# Mutating a minibinder against a Pseudomonas thioredoxin

The target is thioredoxin from an unclassified Pseudomonas.

Target sequence: MPLIPVHGLSDLRELLESTRRQHPSLLLVGSQQWPPCVELQPKIALLATVLPEIRFYAFNVDDYEEDFLHIPLMELFSARQIKYLPSQVLLPCNGEARVISTANVQEIEQELADMH

Starting binder sequence: NEEDEEELRRLRERLEALKREYKKQPGLYRKAKAKIRRLGGRASEADYERLEQIKLTSDGIFEDMLSVFNQIVPLMRRMARKAAAAAQQ

In silico complex, binder last:
Amino acid sequence: MPLIPVHGLSDLRELLESTRRQHPSLLLVGSQQWPPCVELQPKIALLATVLPEIRFYAFNVDDYEEDFLHIPLMELFSARQIKYLPSQVLLPCNGEARVISTANVQEIEQELADMH
Amino acid sequence: NEEDEEELRRLRERLEALKREYKKQPGLYRKAKAKIRRLGGRASEADYERLEQIKLTSDGIFEDMLSVFNQIVPLMRRMARKAAAAAQQ
Repeated sequence: MPLIPVHGLSDLRELLESTRRQHPSLLLVGSQQWPPCVELQPKIALLATVLPEIRFYAFNVDDYEEDFLHIPLMELFSARQIKYLPSQVLLPCNGEARVISTANVQEIEQELADMH
Repeated sequence: NEEDEEELRRLRERLEALKREYKKQPGLYRKAKAKIRRLGGRASEADYERLEQIKLTSDGIFEDMLSVFNQIVPLMRRMARKAAAAAQQ
């Protein structure tokens, strides 16, 4: 399962603010300009191939480089505790979005297994 | 008013400075990582600590940018309320 790109603030807001979803999901928030994000992305993509029941999303802040000063985006990040890049956000079928405190892929996999 | 406009200008200037520092971090990270790759097993604890420090610095700058945005938002809302109130008089 490839990572599903999230384009635009409206779609990102809906994904983060919803508390009911058809599939348990993970959102990867990152930048192609920041090497730790680049290093993590293929590991998450591999994880997506072994966990087909989970939807994997990616939001790239680079598409908003000029809008990095974009107040609604930064407000959303602050409200959802997205304080650094990369950030990994659990999106359960029922419940609030939750930022994971780890970027370790094995620990992320465990968090996804526990989300069921 | 003039105080609000001056504060907004200062916050925008701070945000631009943070953005400039943030944009330097990828280059520093790549350089530090290239040194570790070149050294292989001979890379020291200090070399890995340098790489970690760059990550922490980058995270700190990102958080500082969010903090500045959190100051800008209520200021802009206050300025809009004052402008609306003035237009009704």

All structures and binding effects described here are computed predictions, and none has been measured.

1. What do S58L and D59M do in the binder's second helix? Predicted affinity falls far below that of the starting design. S58 rests against the target's W34 and D59 against its Y84, but the variant cannot be placed on the target with confidence. Both new side chains are larger and hydrophobic, so they may crowd these aromatic rings.

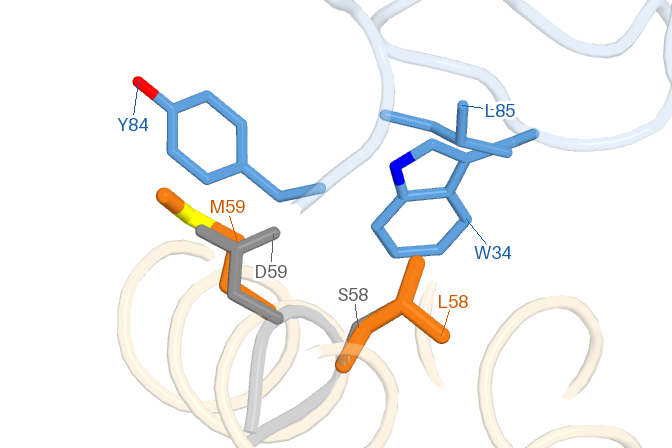
S58L and D59M near target W34, Y84 and L85, with old side chains gray, new ones orange and target residues blue. Dashes in these pictures mark polar contacts in a single prediction; only those that persist from model to model count as bonds in the text.

2. How does the starting design respond to F62Y and E63I, also in the second helix? The pair is predicted to destabilize the complex greatly. F62 nestles among the target's F68, F77, K83, Y84 and L85, whereas Y62 keeps only K83 and L85. Position 63 trades a light touch on target K83 for contact with Y84. The lost aromatic packing may be costly, but either mutation could cause it.

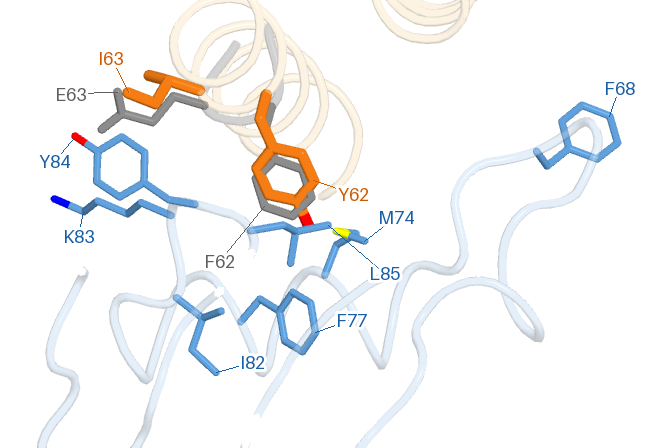
F62Y and E63I with target F68, F77, K83, Y84 and L85.

3. What about Y22R in the first helix, together with F62D? This is predicted to be very harmful, and no reliable binding arrangement emerges. Y22 only grazes target L85, while F62 fills a largely hydrophobic pocket. Aspartate is short, charged and costly to bury, making F62D the likelier cause.

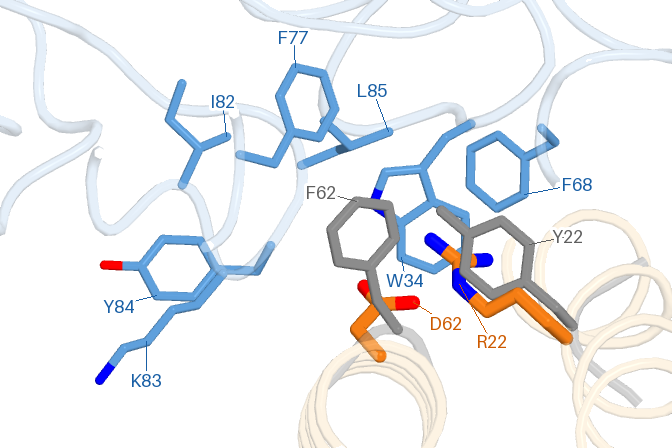
Y22R and F62D, laid onto the earlier design's pose, near target F68, F77, Y84 and L85.

4. What happens with E16D and Q25I in the first helix? Predicted affinity decreases sharply. Neither glutamate nor aspartate at 16 makes a lasting contact with the target, and I25 lies against target W34 as Q25 does. The contacts do not explain the loss.

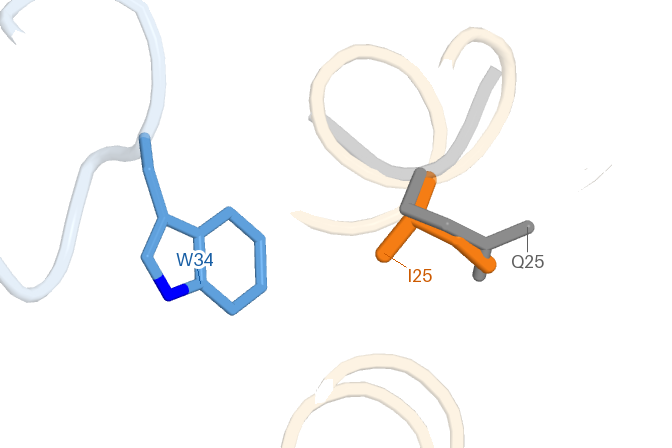
Q25I beside target W34.

5. How do M76D and R77H fare, late in the second helix? They are predicted to destabilize the complex. M76 covers the target's I71 and R77 forms a salt bridge with its E75, but neither replacement holds a contact. The shorter side chains probably lack both the reach and the chemistry, and a new contact between binder K19 and target L69 does not compensate.

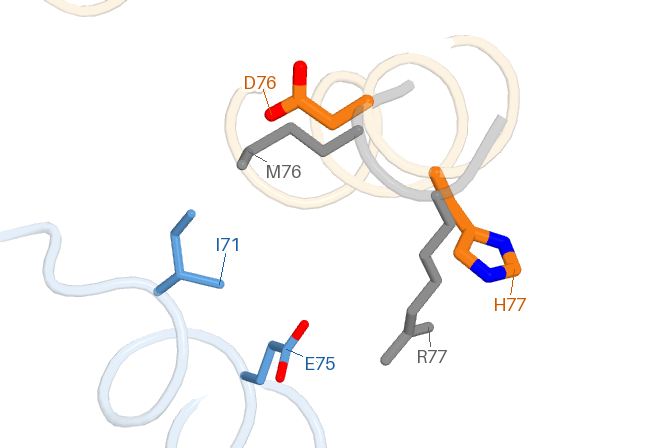
M76D and R77H with target I71 and E75.

6. What comes of combining P26L in the first helix with I54V in the second? Predicted affinity drops steeply, and the binder's position becomes uncertain. P26 sits against the target's Q33 and W34, while I54 just brushes W34. Proline's compact ring and constrained backbone may suit this loop, though the trial cannot separate the mutations.

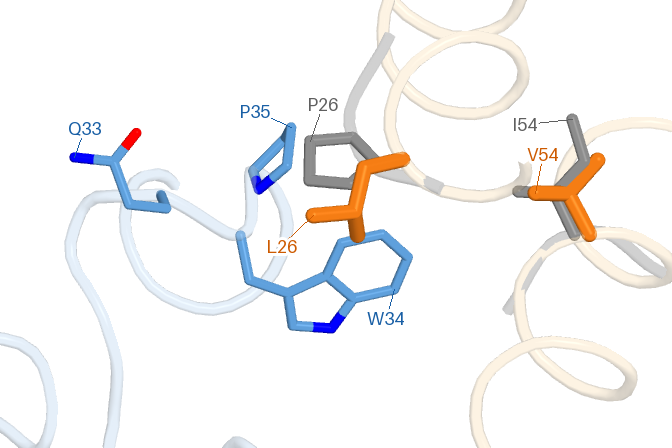
P26L and I54V, laid onto the earlier design's pose, near target Q33, W34 and P35.

7. And if the first helix takes Q25E and P26A? The change is predicted to be highly harmful, again leaving no dependable model of the complex. Both original residues lean on target W34, and P26 also meets Q33. With smaller and larger replacements now tried, proline's particular shape may matter, although the new charge at 25 could also be responsible.

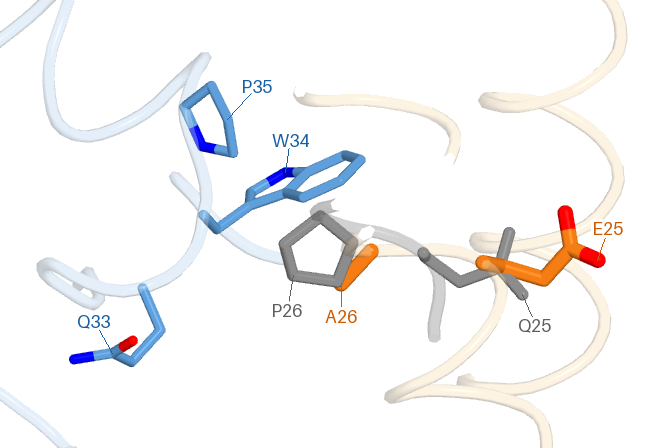
Q25E and P26A, laid onto the earlier design's pose, near target Q33, W34 and P35.

8. What is the effect of S58A and F69N in the second helix? They are predicted to stabilize the complex, and this becomes the best design so far. A58 keeps serine's contact with target W34, and alanine generally favors a helix. N69 retains the target's I71 and M74 but leaves its L69, which binder K19 now touches. A small nonpolar group against tryptophan, less bulk at 69, or both may account for the gain.

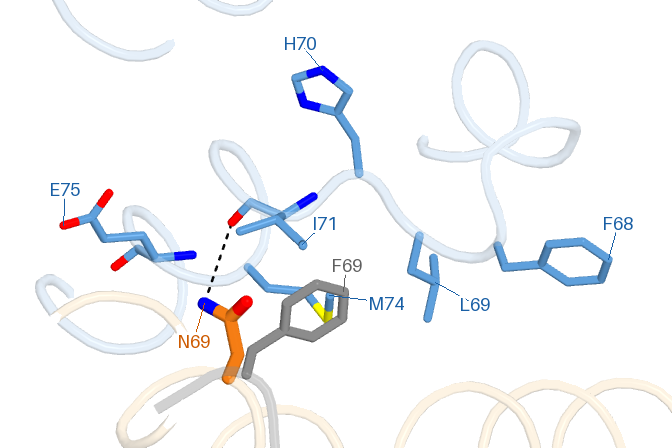
F69N with target L69, I71 and M74.

9. With S58A and F69N in place, what do F62Y and V73N do in the same helix? They are predicted to be harmless but bring no gain, so neither is kept. Y62 matches F62's contacts with target F77, K83, Y84 and L85. N73 only skims target H70, I71 and E75, where V73 rests on E75. Binder E63 settles against target K83, and P26 loses target Q33. Tyrosine can evidently fit here, so the loss in trial 2 may reflect E63I or the earlier background.

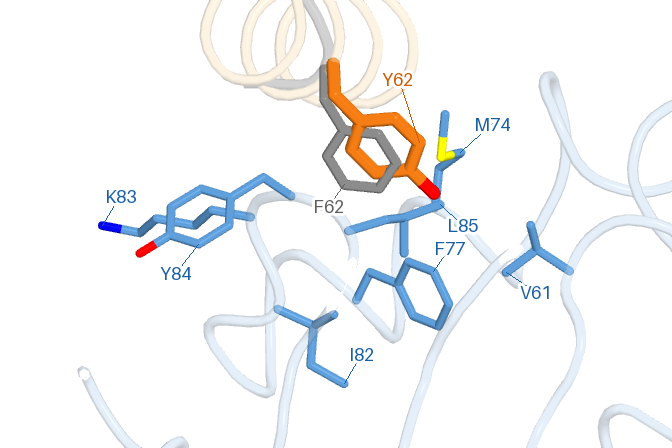
F62Y among target F77, K83, Y84 and L85.

10. How does the first helix take K19I and Y29D? Predicted affinity falls drastically against the best design so far, and the variant has no trustworthy placement. K19 touches the target's L69, while Y29 spreads over its W34, P35 and P36. Aspartate cannot supply that broad ring surface, which probably matters more than the change at 19.

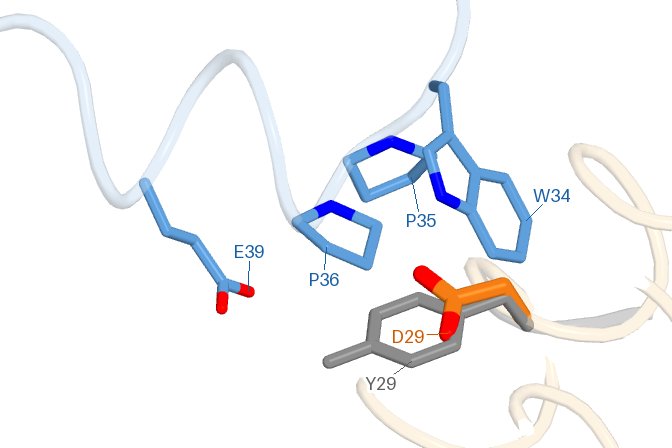
Y29D, laid onto the earlier design's pose, near target W34, P35, P36 and E39.

11. What follows from R12K and E16R, earlier in the first helix? Predicted affinity rises, and both join the best design so far. Neither original residue has a stable target contact. Now K12 grazes the target's I71 and R16 lies against its F68, while binder K19 leaves target L69. Replacing a negative charge with a positive one may also suit the target's acidic loop of E65, E66 and D67, although no salt bridge appears.

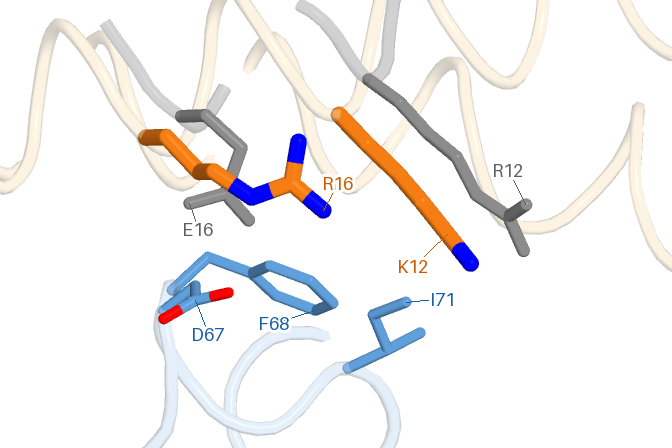
R12K and E16R near target D67, F68 and I71.

12. What do Y29F in the first helix and F62L in the second bring? They are predicted to destabilize the complex severely. F29 still covers target W34, P35 and P36, but lacks the hydroxyl with which Y29 hydrogen-bonds to E39 in the best design so far. L62 keeps target K83 and Y84 but loses F77 and L85. Binder Q25 and K55 also part from target W34 and P36, respectively. The missing hydrogen bond and the less filled pocket could each contribute.

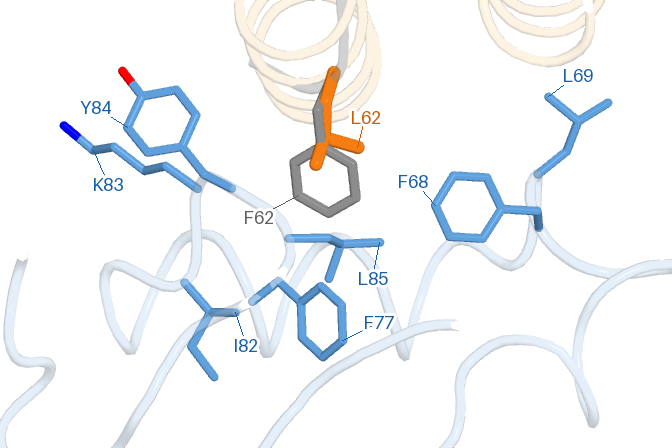
F62L among target F77, K83, Y84 and L85.

13. Where do F62W and N70A, both in the second helix, leave the design? Predicted affinity decreases greatly. W62 keeps phenylalanine's partners and adds target M74, and binder R30 meets target P35. A70, however, cannot make N70's hydrogen bond to target S78. Losing that bond or straining the pocket with a larger ring may outweigh the added contacts.

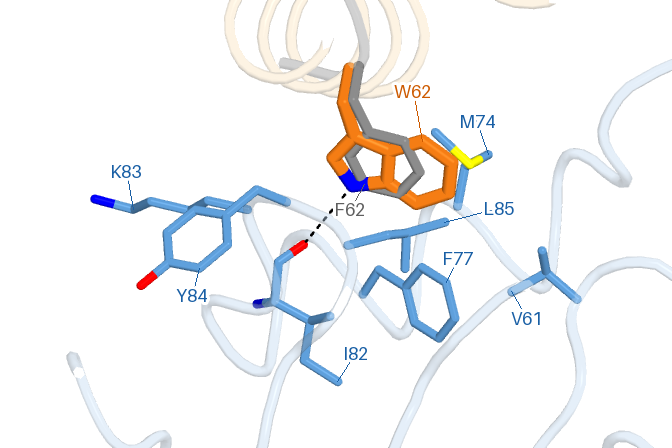
F62W among target M74, F77, K83, Y84 and L85.

14. What about E63Y and N69V in the second helix? Predicted affinity stays about level, and neither is carried forward. Y63 only brushes target K83, as E63 does. V69 gives up N69's hydrogen bond to the backbone of target I71, but keeps I71 and M74 and adds E75. Binder R16 loses target F68. Extra packing may offset the lost bond, suggesting that 69 accepts modestly sized side chains, polar or not.

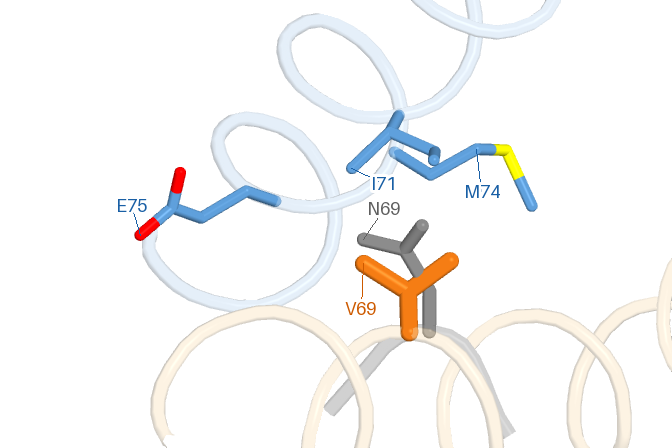
N69V with target I71, M74 and E75.

15. How do E63Q and N70D play out in that helix? The pair is predicted to be helpful and is adopted into the best design so far. Q63 lies more fully against target K83 than E63 does, and D70 preserves the hydrogen bond to target S78. Closer packing or a charged hydrogen-bond acceptor could explain the gain. It comes even though binder R16 loses target F68, so that contact seems dispensable.

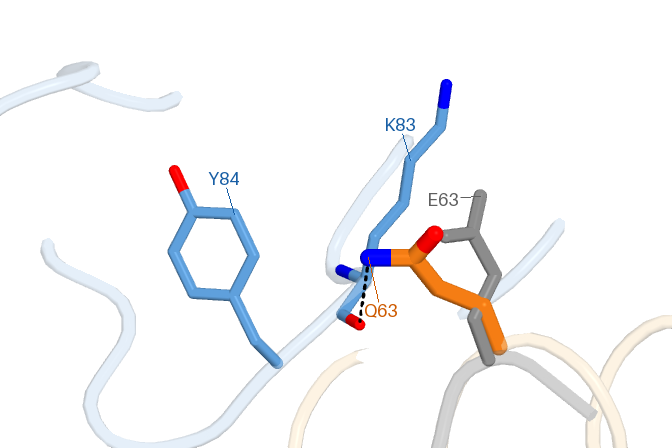
E63Q beside target K83 and Y84.

16. What results from Q25Y in the first helix and V73H in the second? Predicted affinity falls. Y25 still touches target W34 and H73 still touches target E75, but the salt bridge from binder R77 to E75 disappears. The bulkier histidine, one helical turn from R77, may disturb that pairing, though Q25Y could share the cost.

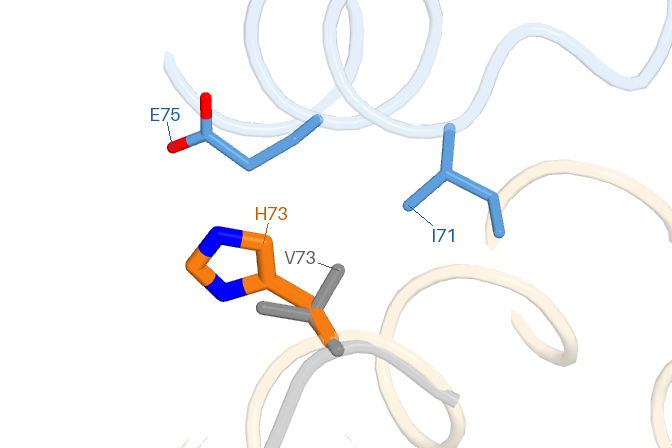
V73H with target I71 and E75.

17. What do A58D and Q63A do in the second helix? They are predicted to be very harmful. D58 remains against target W34 but presses a charge onto its ring, and binder Q25 loses contact with that tryptophan. A63 scarcely reaches target K83, which Q63 lies against. Both changes plausibly weaken the interface.

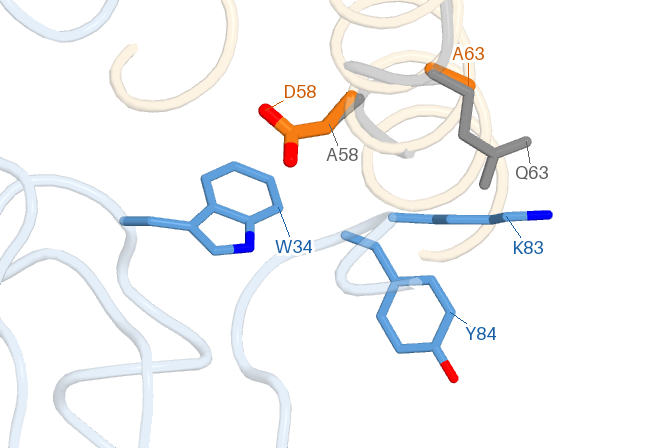
A58D and Q63A with target W34, K83 and Y84.

The best design overall comes from trial 15 and carries R12K, E16R, S58A, E63Q, F69N and N70D. Its predicted affinity is far higher than the starting design's, and its interface is modelled with confidence.

Final binder sequence: NEEDEEELRRLKERLRALKREYKKQPGLYRKAKAKIRRLGGRASEADYERLEQIKLTADGIFQDMLSVNDQIVPLMRRMARKAAAAAQQ

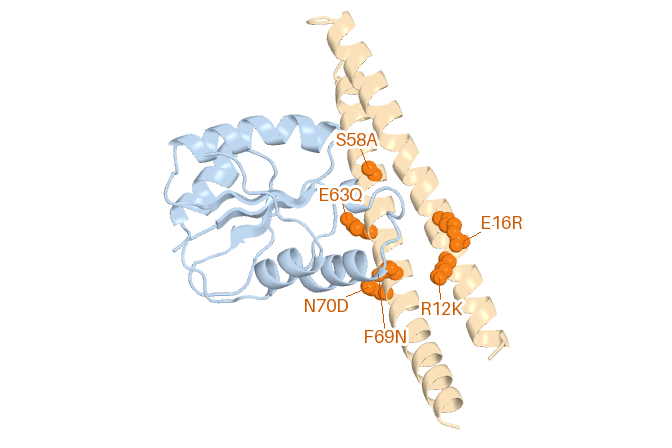
The whole final complex, with the target pale blue, the binder pale orange and the side chains that differ from the start as orange spheres.

What does this target want from a binder? Because the mutations come in pairs, preferences at single positions remain inferences. Around the target's W34, P35 and P36, the predictions favor binder Q25, P26 and Y29, with a small, uncharged residue such as alanine at 58. Target E39 takes a hydrogen bond from Y29 and a salt bridge from binder K33. The pocket formed by target F77, K83, Y84 and L85 favors phenylalanine at binder position 62, with tyrosine tolerated in one setting and D59 and Q63 alongside.

Along the target helix bearing I71, M74, E75 and S78, the predictions favor asparagine or valine at binder position 69, a hydrogen-bond acceptor such as aspartate at 70, hydrophobic M76 and positively charged R77. K12 and R16 are favored together, though neither holds a firm contact in the final design.

The predictions argue against aspartate at binder positions 29, 58 or 62, leucine at 58, leucine or tryptophan at 62, replacing Q25 or P26, and changes that break the polar links to target E39, E75 or S78.